# Mutations in a minibinder against an Actinomycetota virulence factor domain

The starting design is a helical minibinder of 93 residues, modelled against a virulence factor domain-containing protein from Actinomycetota. All structures and binding changes here come from computation, and no measurement has confirmed them.

Target, possibly one domain of the full protein: MASSLITIYWRDIPAQITAQSGRVREKALLDPRFQLAIDQAAMVAGLSSTDDYVRQWRRETQDCGTDLAAVVAEELKKIEASYPPERVKNLVRSGGVESSDDE

Starting binder: SREEEDERTLERLRPRIDEFQLILGYAMLSGGDAREAFRAIERELGLERSSERVKSRFFRDLSIAALEHDEDSPEAREGKRRYERFIAEIRRR

This is the structural model for those sequences.
């Protein structure tokens, strides 16, 4: 397998992007508003200090090109554009779950 | 002040992320029990007595670090070894 793009989420809020090939890794820091949003969403969900909090972390992996720095830079740009402030605010209000209607 | 005490606690705990990231990573990604690992780490570090802010910040940072490695990596294999040793010791208590 050549290269993988790994995106780490807490529920539906992105936290970190990593591209890997063998032992080589490139990481991108998301805007600090995402870490703040995760903290806030966890408090809204009542999970900030429970063992269920840990189970909400997940990662998505997909194949990617071999220019790891370019892959990470493009994904960072896509994620930050895809999560405007209003979307992030709604995610926080719903406890980190996209499209939650009753929470 | 409480805020100053929380920052001192977080600074003291920062090196412990390196200690536990592979353990929690194995528990979260592979054959371990994430709930058991989380509770064991919390108790080992005395975090039950810490503020919710300290616990939340520490476990967020630990969880991100824990998820950075591939399941088939040397880090994951080391994580399995450390997890088994850690959990066995906790269960003996």
């Amino acid at each position: 397998m050549a290269s993988s793009l790994i995106t780490i989420y807490w529920r539906d809020i992105p936290a970190q992007i990593t591209a890997q090939s063998g032992r080589v890794r490139e990481k991108a820091l998301l805007d600090p508003r995402f870490q703040l949003a995760i903290d806030q969403a966890a408090m809204v969900a009542g999970l900030s200090s429970t063992d269920d909090y840990v189970r909400q972390w997940r990662r998505e992996t997909q194949d990617c090109g071999t220019d790891l720095a370019a892959v990470v830079a493009e994904e960072l740009k896509k994620i930050e554009a895809s999560y405007p402030p209003e979307r992030v605010k709604n995610l926080v209000r719903s406890g980190g779950v996209e499209s939650s209607d009753d929470e | 002040s409480r805020e100053e005490e929380d920052e001192r606690t977080l600074e003291r705990l920062r090196p412990r992320i390196d200690e536990f990231q592979l353990i929690l990573g194995y528990a979260m990604l592979s054959g371990g029990d994430a709930r058991e690992a989380f509770r064991a780490i919390e108790r080992e570090l005395g975090l039950e007595r810490s503020s919710e802010r300290v616990k939340s910040r520490f476990f967020r940072d630990l969880s991100i670090a824990a998820l950075e490695h591939d399941e088939d990596s040397p880090e994951a294999r080391e994580g399995k070894r450390r997890y088994e040793r850690f959990i066995a010791e906790i269960r003996r208590r």

The binder's third helix and the following loop gather around target W57, which touches binder R60, S63, I64 and L67. The loop continues along the target's strands, where binder E68 and D70 meet positive side chains. The second helix faces target T50, D51 and V54, while the first reaches target V54, W57 and R59.

Each mutant is made from and compared with the parent sequence, meaning the best design so far. A mutation is carried forward only where stated.

## I64S

Problem. Binder I64, in the third helix, rests against target A15, Q16 and W57. What happens with serine in its place?

Solution. Computed binding goes down sharply, and the mutant cannot be placed reliably on the target. Serine is small and polar, so it probably fails to cover the surface that isoleucine buries.

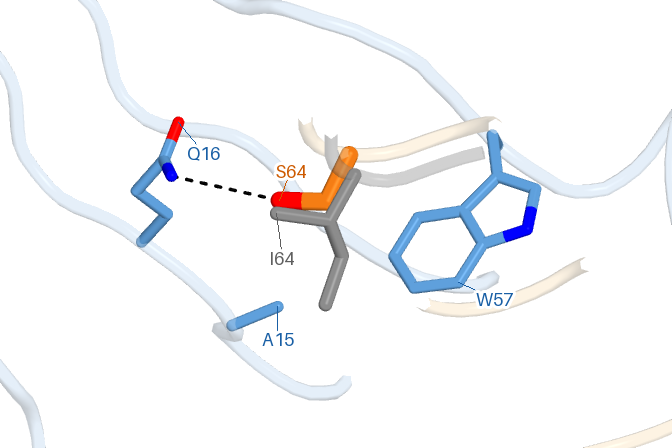
Binder I64S beside target A15, Q16 and W57, with the old side chain gray, the new one orange and target residues blue. Here and below, any dashes link polar atoms that lie close in one sampled model; the text counts only contacts that most of the models share.

## H69Y

Problem. Binder H69, in the loop, has a backbone hydrogen bond with target R59. How does tyrosine fare here?

Solution. It sends computed binding down, and the pose becomes uncertain. A backbone bond should be available to either residue, so that contact does not explain the loss.

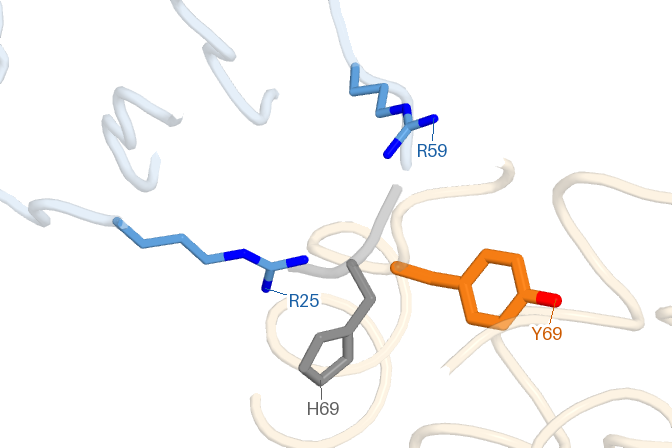
Binder H69Y with target R25 and R59.

## R60V

Problem. From the third helix, binder R60 touches target Q35 and W57 and forms a salt bridge with target D39. What does valine do?

Solution. Computed binding goes down, with no dependable model of the complex. Valine has neither arginine's reach nor its charge, which suggests that the pairing with target D39 matters.

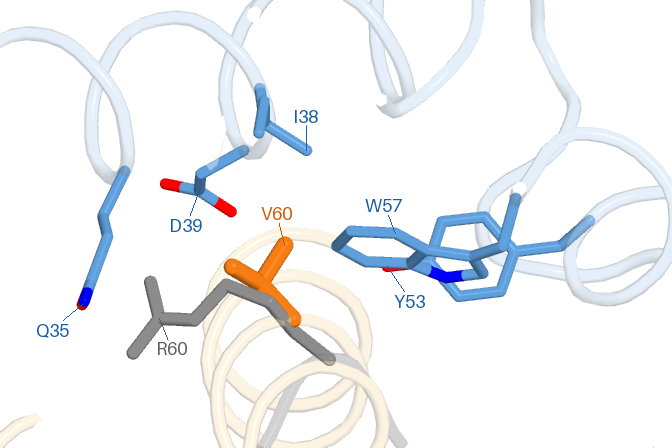
Binder R60V among target Q35, I38, D39, Y53 and W57.

## L67I

Problem. Binder loop residue L67 lies against target I8 and W57 and makes a backbone hydrogen bond with target R59. What follows from a swap to its isomer, isoleucine?

Solution. The swap lowers computed binding and leaves the placement in doubt. Isoleucine is similarly hydrophobic but branches closer to the backbone, so this site appears sensitive to shape.

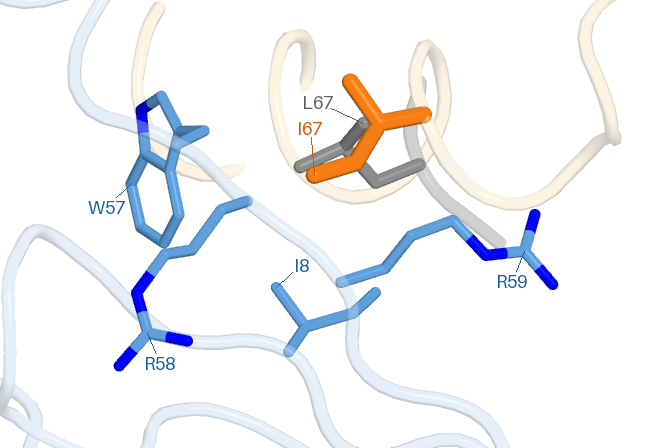
Binder L67I with target I8, W57, R58 and R59.

## L67W

Problem. Binder L67, next to target I8 and W57, now becomes tryptophan. How does this mutant compare?

Solution. Computed binding goes far down. No trustworthy pose emerges, but a plausible reading is that the broad, rigid ring cannot fit the space leucine occupies.

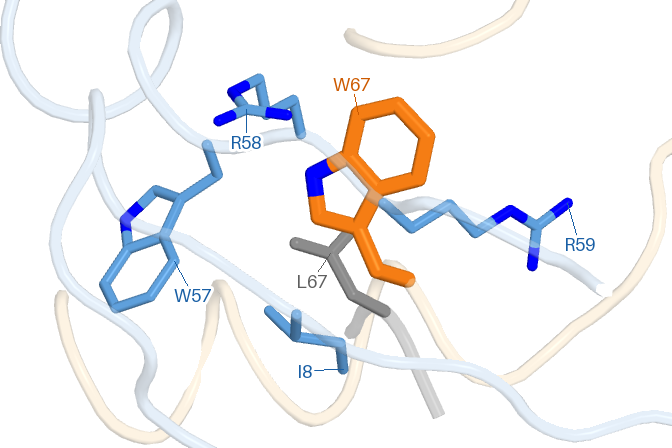
Binder L67W with target I8, W57, R58 and R59.

## D18E

Problem. Binder D18 sits in the first helix and has no consistent contact with the target. What does glutamate do there?

Solution. Computed binding stays about level. Glutamate makes no lasting contact either, and a slightly longer side chain with the same charge presumably matters little away from the interface.

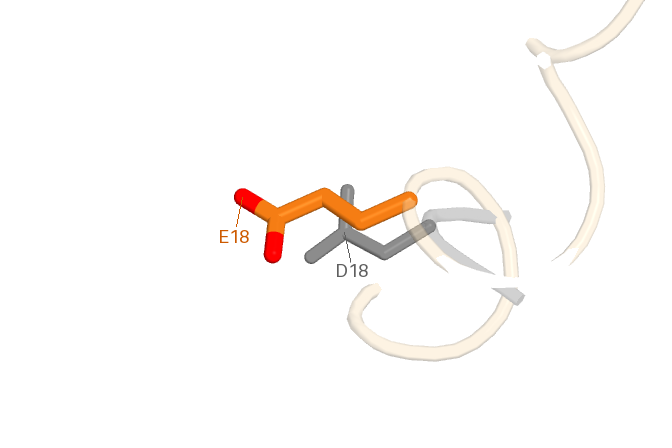
Binder D18E, with no target residue near enough to be drawn.

## L67E

Problem. Besides its nonpolar contacts with target I8 and W57, binder L67 has the positive target R59 as a neighbour. What is the effect of glutamate?

Solution. There is a large drop in computed binding, and the pose is unreliable. Burying a charge against nonpolar groups probably costs more than a nearby arginine could repay. Leucine stays.

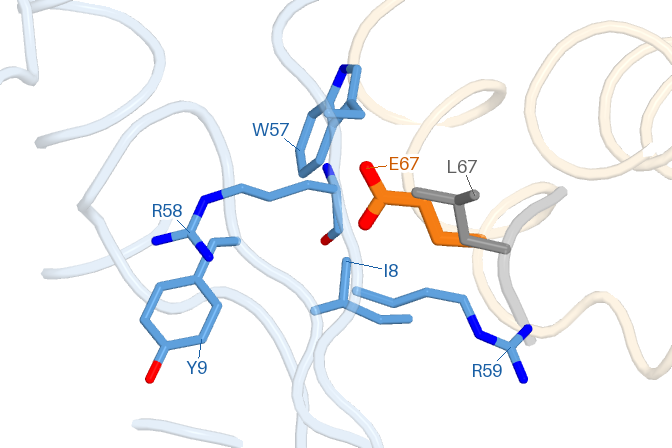
Binder L67E, laid onto the parent sequence's pose, with target I8, Y9, W57, R58 and R59.

## R35D

Problem. Binder R35, in the second helix, touches target D51 and forms a salt bridge with target D52, while lying near the like charge of target R55. What happens when aspartate reverses its charge?

Solution. Computed binding hardly moves. Binder D35 touches and forms a salt bridge with target R55, and binder L67 gains contact with target R58. This patch offers both charges, so one pairing seems simply to replace another.

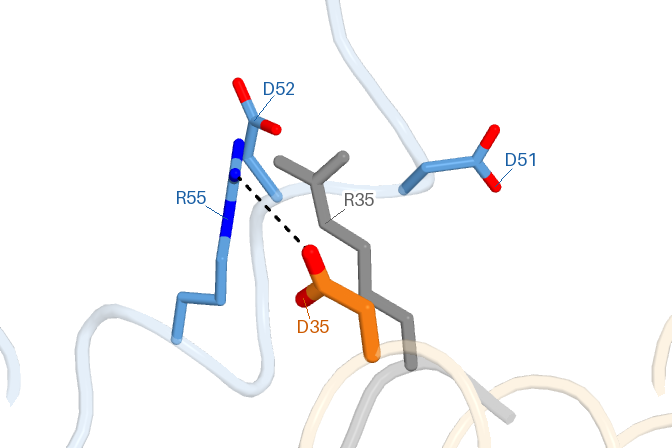
Binder R35D with target D51, D52 and R55.

## F38V

Problem. Binder F38, also in the second helix, lies against target T50, D51 and V54. How does the smaller valine compare?

Solution. Computed binding goes up by a large margin, and this mutant becomes the parent sequence. Valine touches the same three residues. Elsewhere, binder E42 now reaches target T50 and binder F59 reaches target T50 and V54, although binder E68 loses its salt bridge with target R25. The phenyl ring may have been propping the surfaces apart, so that a smaller group lets its neighbours settle onto the target.

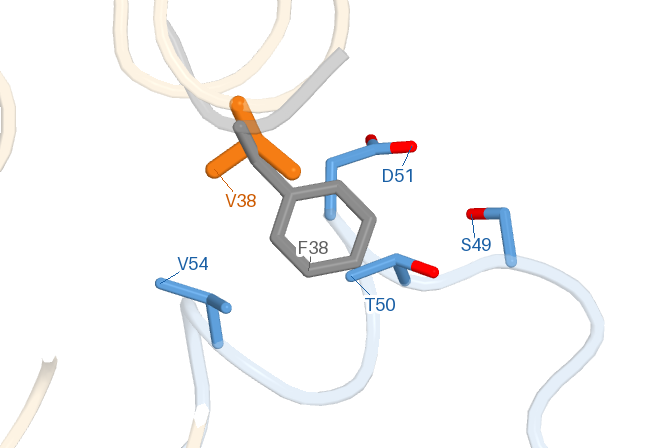
Binder F38V with target S49, T50, D51 and V54.

## E68T

Problem. In the loop, binder E68 has a hydrogen bond with target Q16, a backbone hydrogen bond with target R25 and a salt bridge with target K27. What does threonine do?

Solution. Computed binding is about the same. Threonine only grazes the target's strands, and binder D70 loses its salt bridge with target R59. These polar links may be worth little overall, perhaps because water competes for the same groups.

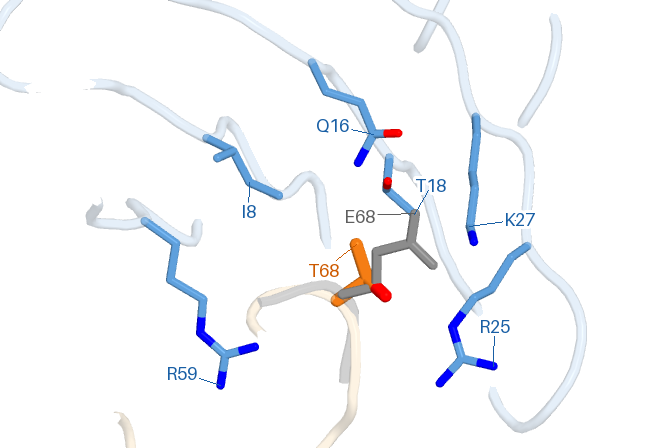
Binder E68T with target I8, Q16, T18, R25, K27 and R59.

## I64W

Problem. In the current parent sequence, binder I64 touches target Q16 and W57. What is the result of placing tryptophan there?

Solution. The mutation leaves computed binding roughly unchanged. The ring covers target I8 and A15 as well as Q16 and W57, and binder S56 meets target Y53. However, binder R60, E68 and D70 lose polar links to target D39, R25 and Q20, respectively, which may offset the extra packing. Given the serine result, this position seems to need hydrophobic bulk but to allow some range in size.

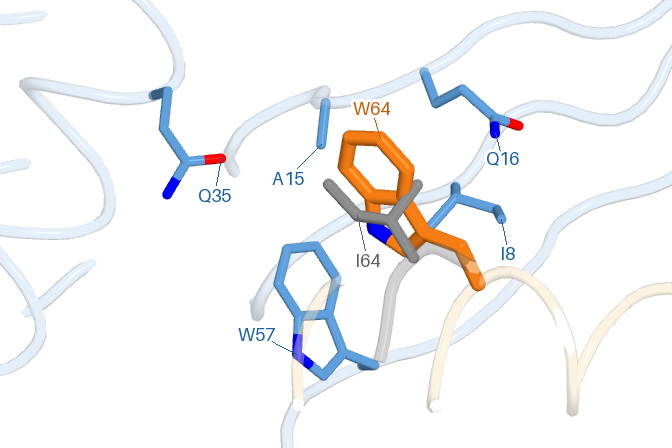
Binder I64W with target I8, A15, Q16, Q35 and W57.

## D70A

Problem. Binder loop residue D70 forms a hydrogen bond with target Q20 and a salt bridge with target R59. What happens with alanine?

Solution. Computed binding goes up, and D70A joins F38V in the parent sequence. Alanine rests against target Q20 and makes a backbone hydrogen bond with it. Binder E68 now touches target T18 and R25, trading its backbone bond with R25 for a salt bridge. The small, neutral residue probably lets the loop sit better on the strands, outweighing the lost charge pair.

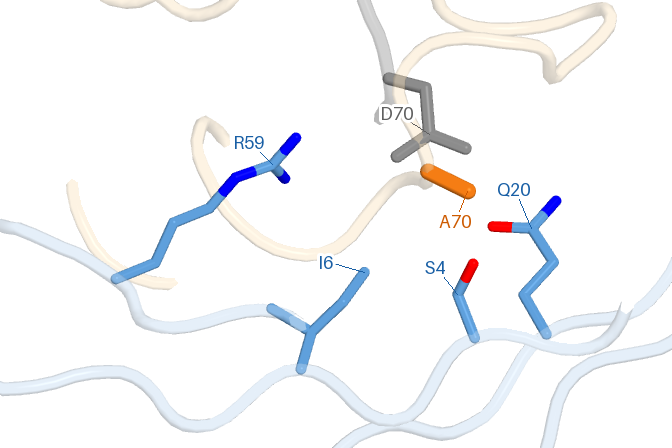
Binder D70A with target S4, I6, Q20 and R59.

## S56I

Problem. Binder S56, in the third helix, only brushes target Y53. How does isoleucine fare?

Solution. Isoleucine sends computed binding up and is carried forward. It lies against target D39, A42, M43 and Y53, with a backbone hydrogen bond to Y53. Binder E52 gains contact with target M43 and binder R60 gains a hydrogen bond to target Q35, while binder E68 leaves target T18. The likely reason is that isoleucine fills a largely nonpolar space that serine leaves open.

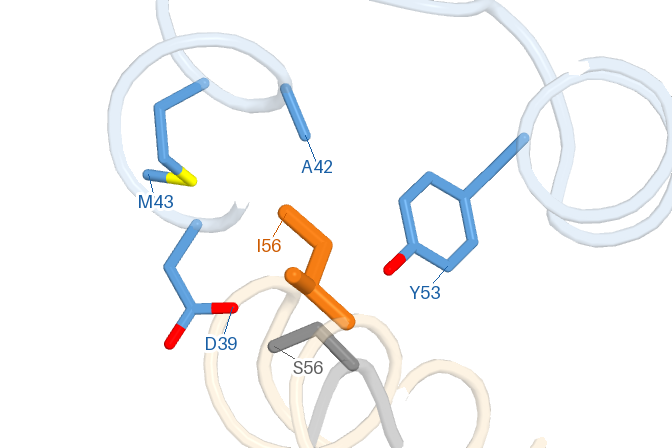
Binder S56I with target D39, A42, M43 and Y53.

## E42Q

Problem. Binder E42, in the second helix, touches target T50 and hydrogen bonds to it. What follows when glutamine removes the charge?

Solution. Computed binding holds steady, and both contacts persist. An amide can pair with threonine's hydroxyl much as a carboxylate can, so the charge appears dispensable.

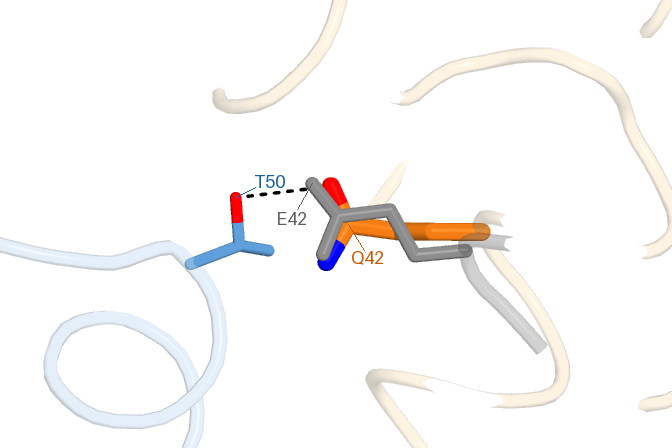
Binder E42Q with target T50.

## V38I

Problem. Binder V38 sits against target T50, D51 and V54. What does isoleucine, one carbon larger, do?

Solution. There is little change in computed binding, and valine remains. Isoleucine touches the same residues, though binder R60 loses its hydrogen bond to target Q35. The site seems to accept either branched aliphatic residue more readily than phenylalanine.

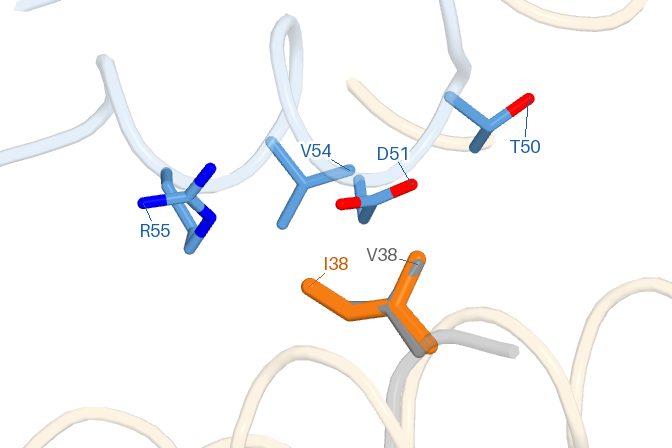
Binder V38I with target T50, D51, V54 and R55.

## R60L

Problem. Binder R60 now lies along target Q35, D39 and W57, with a hydrogen bond to Q35 and a salt bridge to D39. How does leucine compare?

Solution. Computed binding goes down steeply. Leucine touches target I38 and W57 but can make neither polar link. Binder I56, L67 and E68 also lose packing against target D39, R58 and R25, respectively, and new hydrogen bonds from binder S63 and E68 do not compensate. As with valine, a nonpolar side chain seems unable to stand in for arginine's long reach and charged tip.

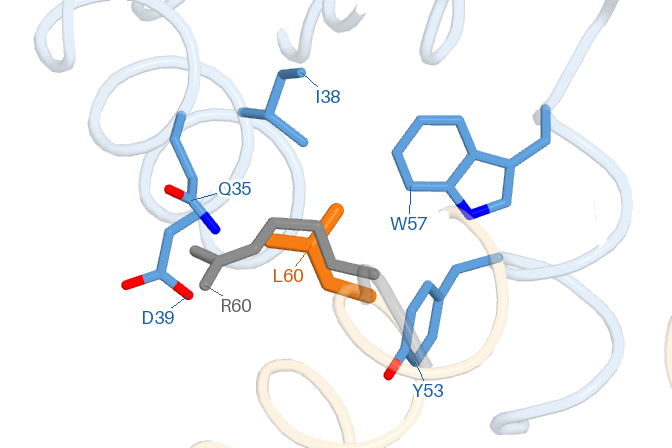
Binder R60L among target Q35, I38, D39, Y53 and W57.

## E52R

Problem. Binder E52, in the third helix, leans on target M43. What is the effect of reversing its charge with arginine?

Solution. Computed binding stays about where it is. Arginine also leans on target M43, which suggests that the contact relies on the side chain's carbon stem more than its charge.

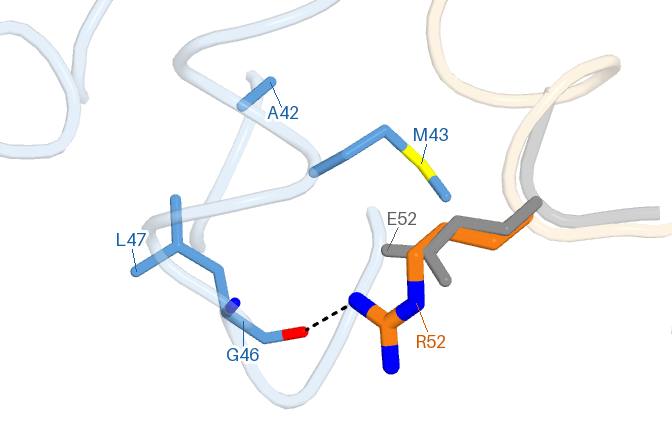
Binder E52R with target A42, M43, G46 and L47.

## R35E

Problem. In this parent sequence, binder R35 touches target D51 and forms a salt bridge with it. What happens with glutamate?

Solution. No clear shift in computed binding appears. Glutamate still touches target D51, now putting two negative charges close together. The contacts alone would suggest a loss, so this charge pairing probably contributes little, in keeping with R35D.

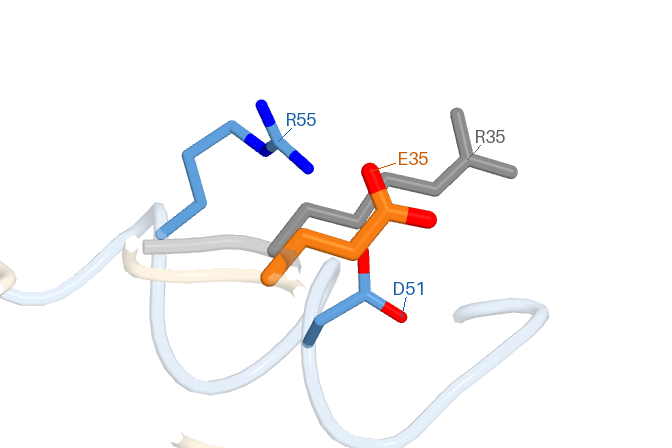
Binder R35E with target D51 and R55.

## E52K

Problem. Binder E52, resting on target M43, becomes lysine. How does this mutant fare?

Solution. Computed binding is essentially unchanged, and the contact with target M43 remains. Glutamate, arginine and lysine all have flexible carbon stems, which may be all that this methionine requires.

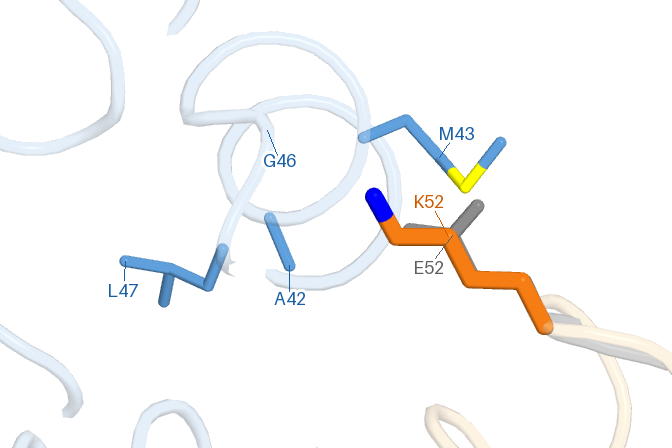
Binder E52K with target A42, M43, G46 and L47.

## F38V, S56I and D70A together

The best design carries F38V, S56I and D70A. Its computed binding is far above that of the starting design, and its interface is predicted with confidence.

Final binder: SREEEDERTLERLRPRIDEFQLILGYAMLSGGDAREAVRAIERELGLERSSERVKIRFFRDLSIAALEHAEDSPEAREGKRRYERFIAEIRRR

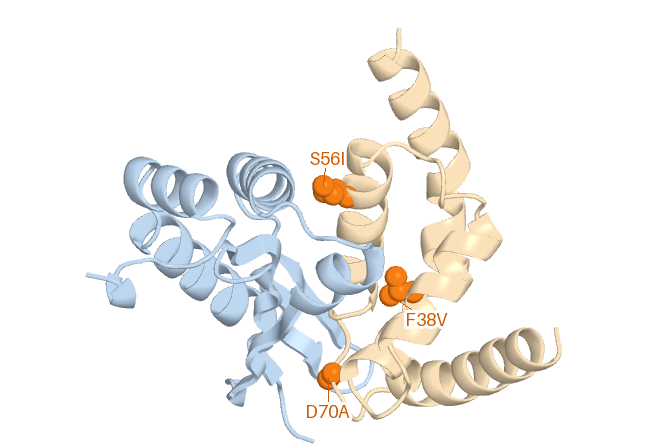
The whole final complex, with the target pale blue, the binder pale orange and the side chains that differ from the start as orange spheres.

## What this target wants from a binder

The predictions favor an interface built around target W57 and carried by binder positions 60, 64 and 67. Position 60 does best with arginine, which reaches target Q35 and D39. Position 64 needs a sizeable hydrophobic side chain, either isoleucine or tryptophan, while position 67 prefers leucine to every alternative tried.

Around that core, computed binding benefits from valine or isoleucine at binder position 38, facing target T50, D51 and V54. It also benefits from isoleucine at binder position 56, against target A42, M43 and Y53, and from alanine at binder position 70, beside target Q20. Binder positions 35, 42, 52 and 68 tolerate the charge changes tried, so a modelled salt bridge is not by itself a reason to keep a residue.

On the binder, the predictions advise against valine or leucine at 60, serine at 64, a change of shape or charge at 67, tyrosine at 69 and the bulk of phenylalanine at 38.